The starting design was an 87-residue minibinder with three helices, modelled against an ImmA/IrrE family metallo-endopeptidase.

Target sequence: MEFNAVNAVLNSHWDGRLPVRPDLIAHRMGIEVLPIVSDGNNSNQCGYAEITDSGRRVIAYNTLDPHSRIRFTLAHELGHHVLDHTKQGRKLREYSNQDWNDGNYIEERDANRFAAELLMPEDAIKTLINKEKIYSIPHLASRFDVSEEAMYWRMKNLGYL

Starting design: MSERDRAFLRFLKELLRRIEESVEEAMRAVGDDYPEYYELLETVEEKAEEIEEDIRNGAPLEELERKISGLADLKAIGDGFFGARKR

Predicted complex (target, then binder):
């Protein structure tokens, strides 16, 4: 059986309630959740994942982001810790990083996949469809607290559409 | 519109601009080698243009926030699965 980092995290640290709360999961993993205060003009708007000099694990988010964006950012930064992208130091999510060919791009891609899988777990989707008889994209999106577009593509990616 | 609302609108416009740039770069980098990803990129591009029109027409800030946030999430999800269906 192939290892799945998302399932390991959910099995160990998720309370089983929807919507999935990446901040609560981070807390249960001993990972600090910190706000980045920004004025919205020229400030750095990146979230980050960090292992401090004392060994503490941190994820951070931009307080100006919309609520659903904050949840995705925290899930993404949590992915960096779970996937070992944060070798002693800080992993910055910079909006201007465009190097498609280095390891930073691959790590960002994998963190995005981790976030999507964490926020919309396949087993939870199956339960909603099979046990609760919830079939419509708008209703599913509401349960996971994600956009209808995100839910649509997740369902398509999983082969339900 | 308040100064806080103007600042937030500028933030939303900047987020949309960066989504559009990211889409253009991705399209150039991958071409049609990843057809499902390219289809998603085209969808993001079309929706971004619709939001640009909504901005020009004075759409409510709450509506713009929802649309742009959803588009950012859609693009990020597509990026996460880029390579999983390579070739």
């Amino acid at each position: 059986m192939e290892f799945n980092a998302v399932n390991a995290v959910l099995n160990s640290h998720w309370d089983g309630r929807l919507p999935v709360r990446p901040d609560l999961i981070a807390h249960r993993m001993g990972i600090e959740v910190l706000p980045i205060v920004s004025d919205g003009n020229n400030s750095n708007q990146c979230g980050y994942a960090e292992i401090t000099d004392s060994g503490r694990r941190v994820i951070a988010y931009n307080t100006l982001d919309p609520h659903s964006r904050i949840r995705f950012t925290l899930a993404h930064e949590l992915g960096h810790h779970v996937l070992d992208h944060t070798k002693q130091g800080r992993k910055l999510r910079e909006y201007s990083n465009q190097d498609w060919n280095d390891g930073n791009y691959i790590e960002e891609r994998d963190a995005n996949r981790f976030a999507a899988e964490l926020l919309m777990p396949e087993d939870a989707i199956k339960t909603l469809i099979n046990k609760e008889k919830i079939y419509s994209i708008p209703h599913l999106a509401s349960r996971f607290d994600v956009s209808e577009e995100a839910m649509y593509w997740r369902m398509k990616n999983l082969g339900y559409l | 519109m308040s100064e806080r609302d103007r600042a937030f609108l500028r933030f939303l416009k900047e987020l949309l601009r960066r989504i559009e740039e990211s889409v253009e770069e991705a399209m150039r980098a991958v071409g049609d080698d990843y057809p499902e990803y390219y289809e998603l990129l085209e969808t993001v591009e079309e929706k971004a243009e619709e939001i640009e029109e909504d901005i020009r027409n004075g759409a409510p800030l709450e509506e713009l926030e929802r649309k742009i946030s959803g588009l950012a999430d859609l693009k990020a999800i597509g990026d996460g699965f880029f390579g999983a269906r390579k070739r």

The binder's third helix supplied most of the interface, running from target Pro66 past Phe72 to Arg113. Its second helix lay against target Trp153, and its first reached target loops around Leu64, Tyr95 and Trp100. All structures and binding changes here were computed, and none was checked by measurement. Each variant was built on the best design so far, called the parent.

## p.Tyr37Arg + p.Phe81Lys

With p.Tyr37Arg + p.Phe81Lys, binding was expected to decrease. Binder Tyr37 had grazed target Trp100, while Phe81 had rested against target Arg113 and Asn157. The variant could not be placed reliably. A lysine near Arg113 may have been repelled, but neither change was tested alone.

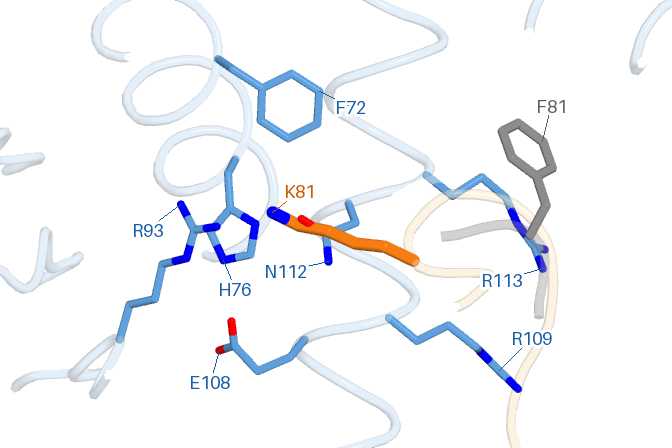
The p.Phe81Lys change overlaid on the parent's pose, with the old side chain gray, the new one orange, and target residues including Arg109 and Arg113 blue. Only one of the repeated predictions is pictured each time, with dashes for its possible hydrogen bonds; the text follows the consensus of the predictions, so the two can differ.

## p.Ile77Trp

The p.Ile77Trp change made for a looser predicted binder. On the third helix, Ile77 had nestled among target Phe72, Ala116 and Ala150. No dependable pose emerged with tryptophan, whose double ring was probably too large for this hydrophobic patch.

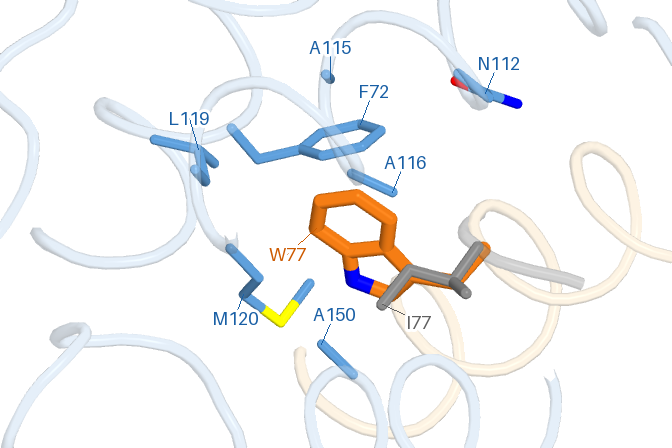
The p.Ile77Trp change beside target Phe72, Ala116 and Ala150.

## p.Ala76Leu

For p.Ala76Leu, computed affinity declined. Binder Ala76 had sat against target Phe72, and the variant's placement was uncertain. Alanine lets helices approach closely, so leucine's bulk may have held them apart.

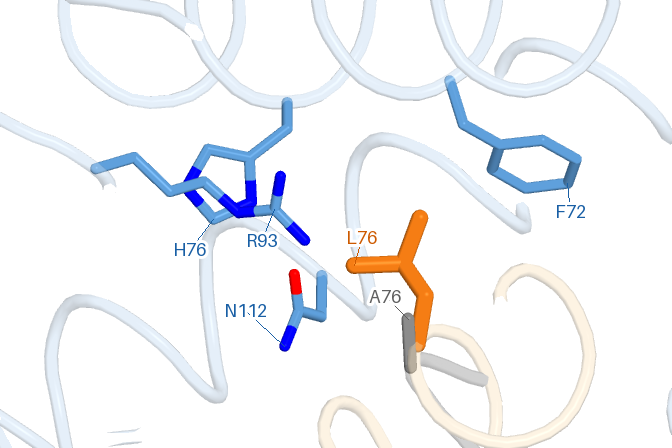
The p.Ala76Leu change near target Phe72 and Asn112.

## p.Asp79Leu + p.Phe81Met

Given p.Asp79Leu + p.Phe81Met, affinity was predicted to fall. Binder Asp79 had only brushed target Arg109 and Asn112. Losing its negative charge near target arginines, or losing Phe81's ring against Arg113, could have mattered, but there was no trustworthy pose to tell these apart.

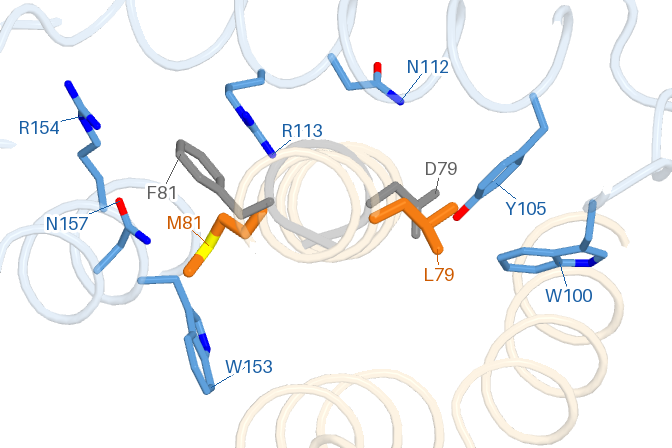
The p.Asp79Leu + p.Phe81Met changes overlaid on the parent's pose, near target Asn112, Arg113 and Asn157.

## p.Ala72Tyr + p.Phe81His

Once p.Ala72Tyr + p.Phe81His was introduced, binding was expected to weaken. Binder Ala72 had lain against target Arg69, where tyrosine may have been crowded, and histidine made position 81 more polar. Without a reliable pose, either remained a possible cause.

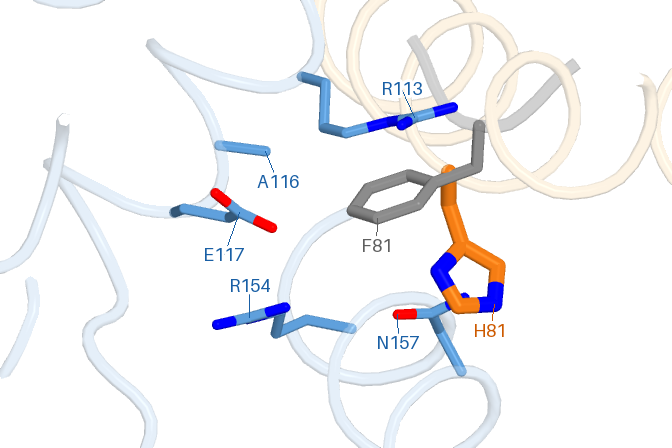
The p.Phe81His change overlaid on the parent's pose, near target Arg113 and Asn157.

## p.Glu39Leu + p.Phe82Arg

The pair p.Glu39Leu + p.Phe82Arg loosened predicted binding. On the second helix, Glu39 had touched target Trp153 and formed a salt bridge with Lys156, which leucine cannot do. Binder Phe82 had met target Trp100, an aromatic pairing that arginine removed. Both losses were plausible costs, although the variant's pose was unresolved.

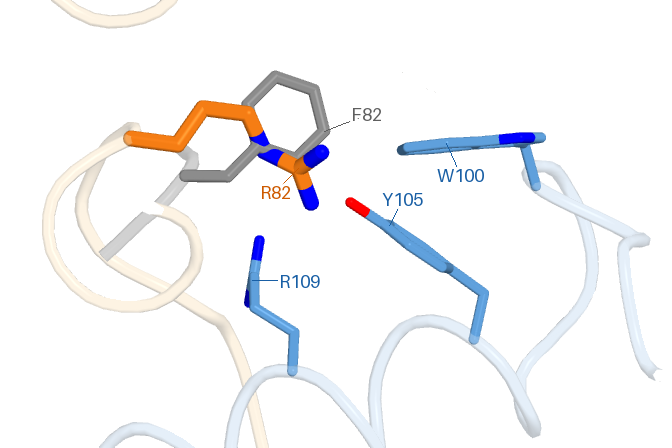
The p.Phe82Arg change overlaid on the parent's pose, near target Trp100, Tyr105 and Arg109.

## p.Glu39Trp + p.Asp73Thr

For p.Glu39Trp + p.Asp73Thr, modelled affinity dropped. Binder Asp73 had leaned on target Phe72 and paired with Arg69, much as Glu39 paired with target Lys156. No convincing pose emerged, perhaps because both salt bridges lost their acidic partner.

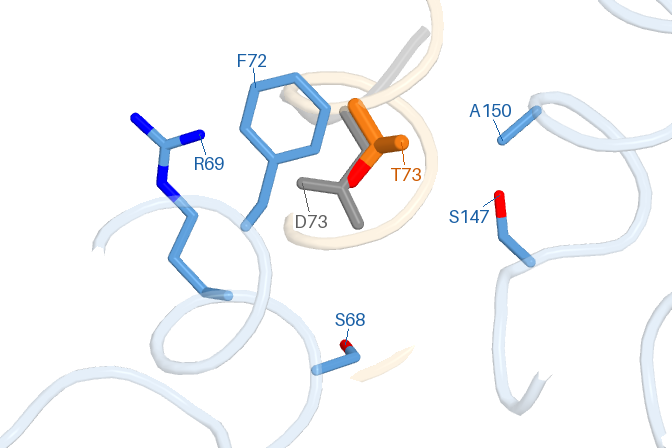
The p.Asp73Thr change overlaid on the parent's pose, near target Arg69 and Phe72.

## p.Phe8Tyr + p.Glu65His

With p.Phe8Tyr + p.Glu65His, affinity was predicted to rise sharply, and this variant became the parent. Binder Phe8 had skimmed target Leu64, whereas Tyr8 made no consistent contact. On the third helix, His65 rested on target Pro66, as glutamate had.

Elsewhere, binder Arg66, Ala76 and Phe81 gained contacts with target Pro66, Asn112 and Arg154, respectively, while Ser69 lost its hydrogen bond to target Ser68. Removing a negative charge near target Asp65 may have helped the helix settle, though neither change was isolated.

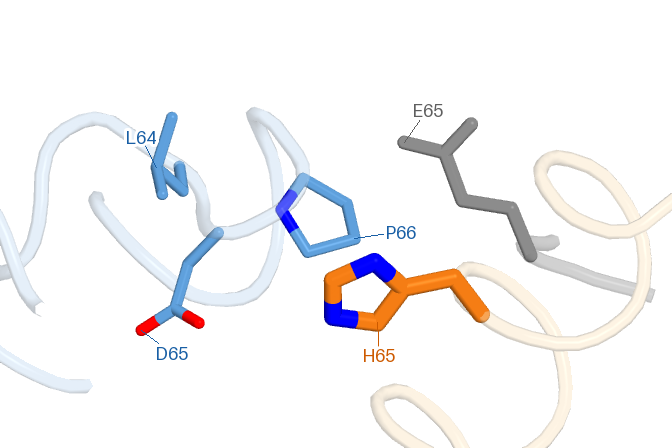
The p.Glu65His change beside target Leu64, Asp65 and Pro66.

## p.Phe11Met

After p.Phe11Met, binding was expected to increase, and the change was carried forward. In the parent's first helix, Phe11 had only just reached target Asn42, whereas Met11 settled against Asn44. A flexible side chain may have followed this polar stretch of the target better than a rigid ring.

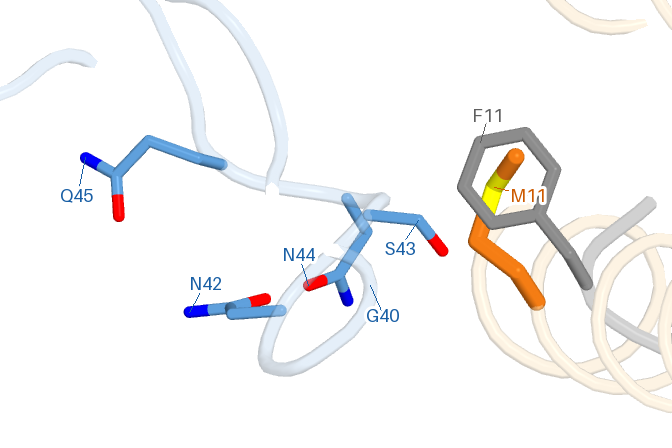
The p.Phe11Met change near target Asn42 and Asn44.

## p.His65Lys

The p.His65Lys change left predicted binding neither tighter nor looser, and was not kept. Lysine only brushed target Leu64 and Pro66, and the pose shifted. Binder Arg4 and Tyr8 picked up target Leu64, and Tyr8 hydrogen-bonded to target Asp65. Meanwhile, binder Leu15 and Ala72 left target Tyr95, and Asp73 lost a salt bridge to target Arg93. The gains and losses may have cancelled.

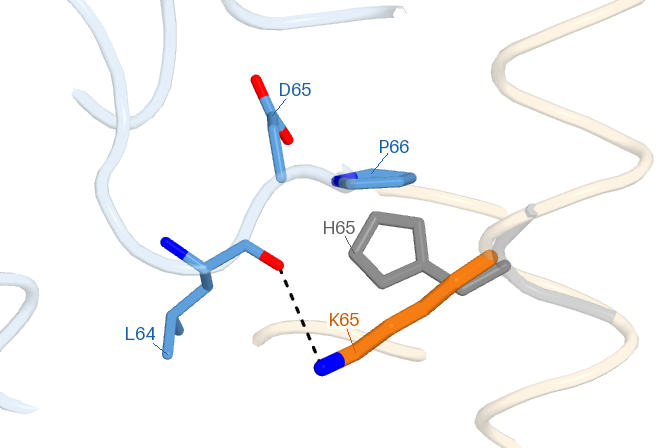
The p.His65Lys change beside target Leu64 and Pro66.

## p.Met11Glu + p.Ser69Asn

For p.Met11Glu + p.Ser69Asn, computed affinity declined steeply. Binder Glu11 gave up methionine's contact with target Asn44, while Asn69 stayed against target Pro66 and Arg69, adding a hydrogen bond to the latter. Binder Val30 gained target Trp100, but Glu36 and Ala72 lost target Lys156 and Tyr95, respectively. The lost packing apparently outweighed the new contacts.

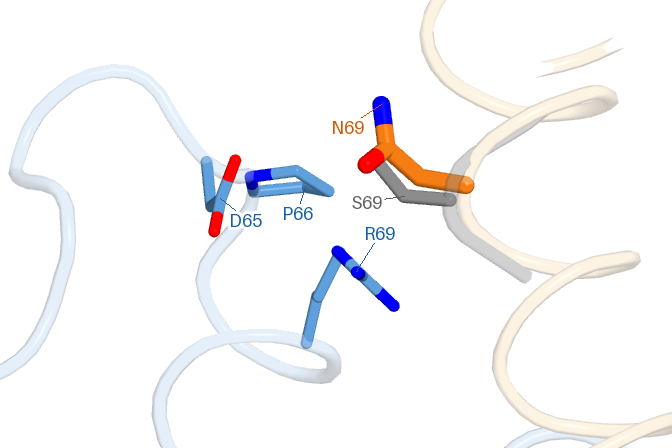
The p.Ser69Asn change near target Pro66 and Arg69.

## p.Tyr37Ile + p.Leu40Met

Given p.Tyr37Ile + p.Leu40Met, affinity was predicted to fall a long way. On the second helix, position 37 had no stable target contact before or after, and Met40 met target Trp153 as leucine had. Yet the pose moved: binder Ile77 gained Trp153, Glu39 lost it, and Leu15 and Ala72 left target Tyr95. The local contacts did not explain the drop, which may have reflected altered packing within the binder.

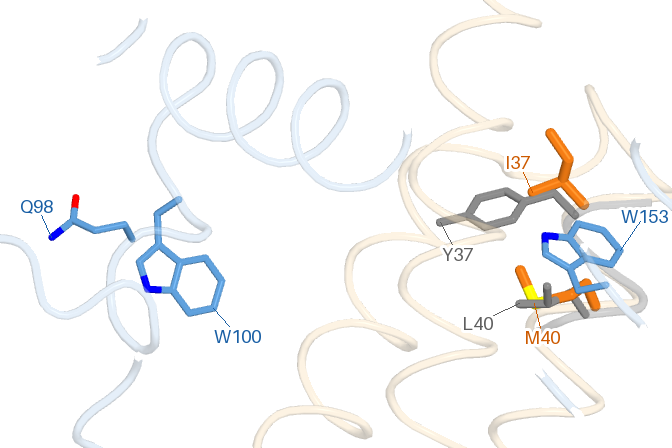
The p.Tyr37Ile + p.Leu40Met changes near target Trp100 and Trp153.

## p.Ala72Tyr + p.Gly80Leu

With p.Ala72Tyr + p.Gly80Leu, binding was expected to decrease greatly. In the parent, Ala72 touched target Tyr95, and Gly80's backbone hydrogen-bonded to target Arg113. The variant had no credible placement, suggesting that one or both positions lacked room for a large side chain.

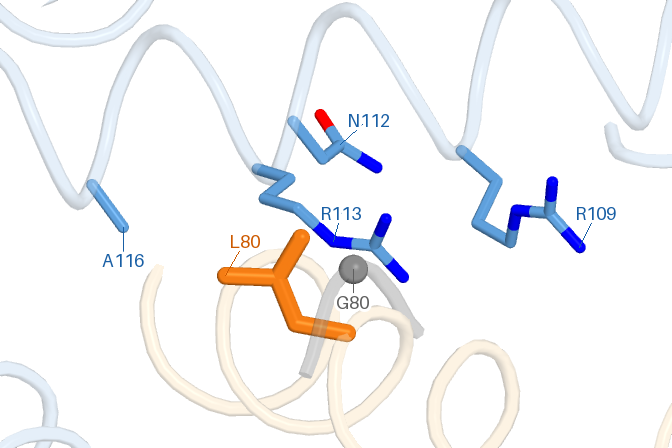
The p.Gly80Leu change near target Asn112 and Arg113.

## p.Arg18Trp

The p.Arg18Trp change gave a looser predicted binder. On the first helix, Arg18 had formed a salt bridge with target Glu94. Tryptophan instead lay across target Tyr95, Ser96 and Gln98. Covering this largely polar loop seemingly did not repay the lost charge pair.

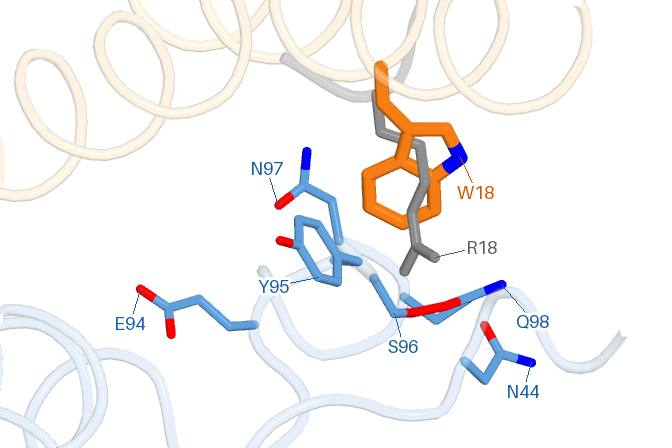
The p.Arg18Trp change beside target Glu94, Tyr95 and Ser96.

## p.Phe81Leu + p.Ala84Pro

For p.Phe81Leu + p.Ala84Pro, modelled affinity improved, and both changes were kept. Binder Leu81 retained target Ala116, Arg154 and Asn157 but released Arg113 and Glu117. In the loop after the third helix, Ala84 had grazed target Tyr105 and Arg109, whereas Pro84 rested on target Trp100 and made a backbone hydrogen bond to Arg109.

Binder Arg18, Phe82 and Arg85 also gained target Ser96, Lys156 and Arg113, respectively. Proline may have steadied the tail, but its contribution could not be separated from leucine's.

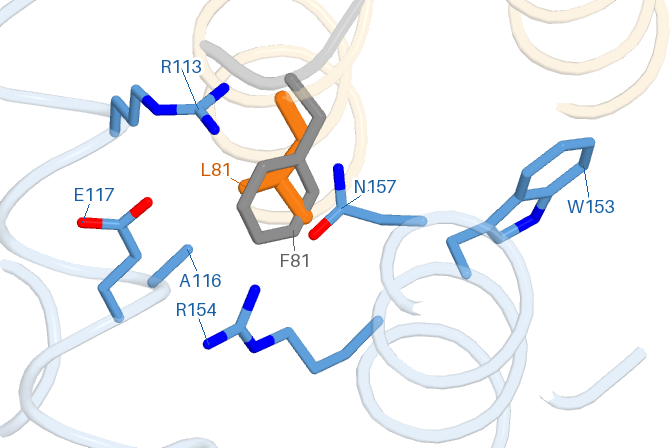
The p.Phe81Leu change near target Ala116, Arg154 and Asn157.

## p.Ala76Ser

After p.Ala76Ser, affinity was predicted to stay about level, so the parent was retained. Serine kept alanine's contacts with target Phe72 and Asn112, although binder Arg18 and Arg85 lost target Ser96 and Arg113. Alongside the leucine result, this suggested that size mattered more than polarity here.

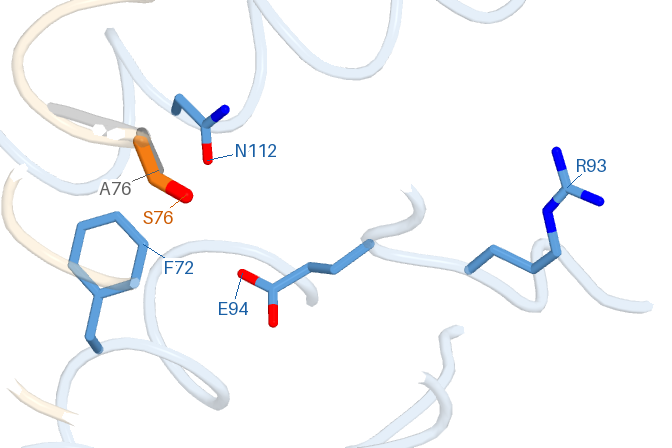
The p.Ala76Ser change beside target Phe72 and Asn112.

## The best design

The top-ranked design carried p.Phe8Tyr + p.Phe11Met + p.Glu65His + p.Phe81Leu + p.Ala84Pro. Its interface was confidently modelled, and its predicted binding was far better than the starting design's.

Final sequence: MSERDRAYLRMLKELLRRIEESVEEAMRAVGDDYPEYYELLETVEEKAEEIEEDIRNGAPLEELHRKISGLADLKAIGDGLFGPRKR

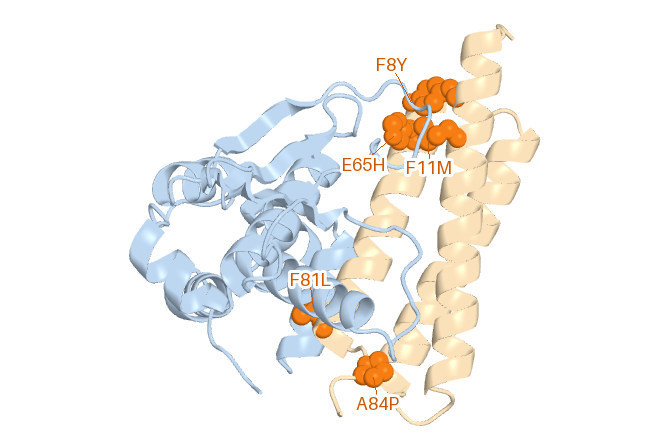
The final complex, with the target pale blue, the binder pale orange, and side chains that differ from the start as orange spheres.

## What this target wants

The predictions favored a close-fitting third helix, with Ile77 against target Phe72, Ala116 and Ala150, and small residues at binder positions 72, 76 and 80. Around it, binder Leu40, Leu74 and Phe82 gave target Trp153 hydrophobic cover. Charges were matched as well: binder Asp73 with target Arg69 and Arg93, Glu39 with target Lys156, and Lys47 with target Glu149.

Toward the binder's edges, the predictions preferred Met11, Arg18, Tyr8 together with histidine or lysine at 65, and Leu81 together with Pro84. They argued against extra bulk at 76 or 77 and against tryptophan at 18. On the weaker evidence of paired changes, they also discouraged enlarging 72 or 80, removing the acids at 39 and 73, introducing charge at 11, 81 or 82, and replacing Tyr37 and Leu40 together.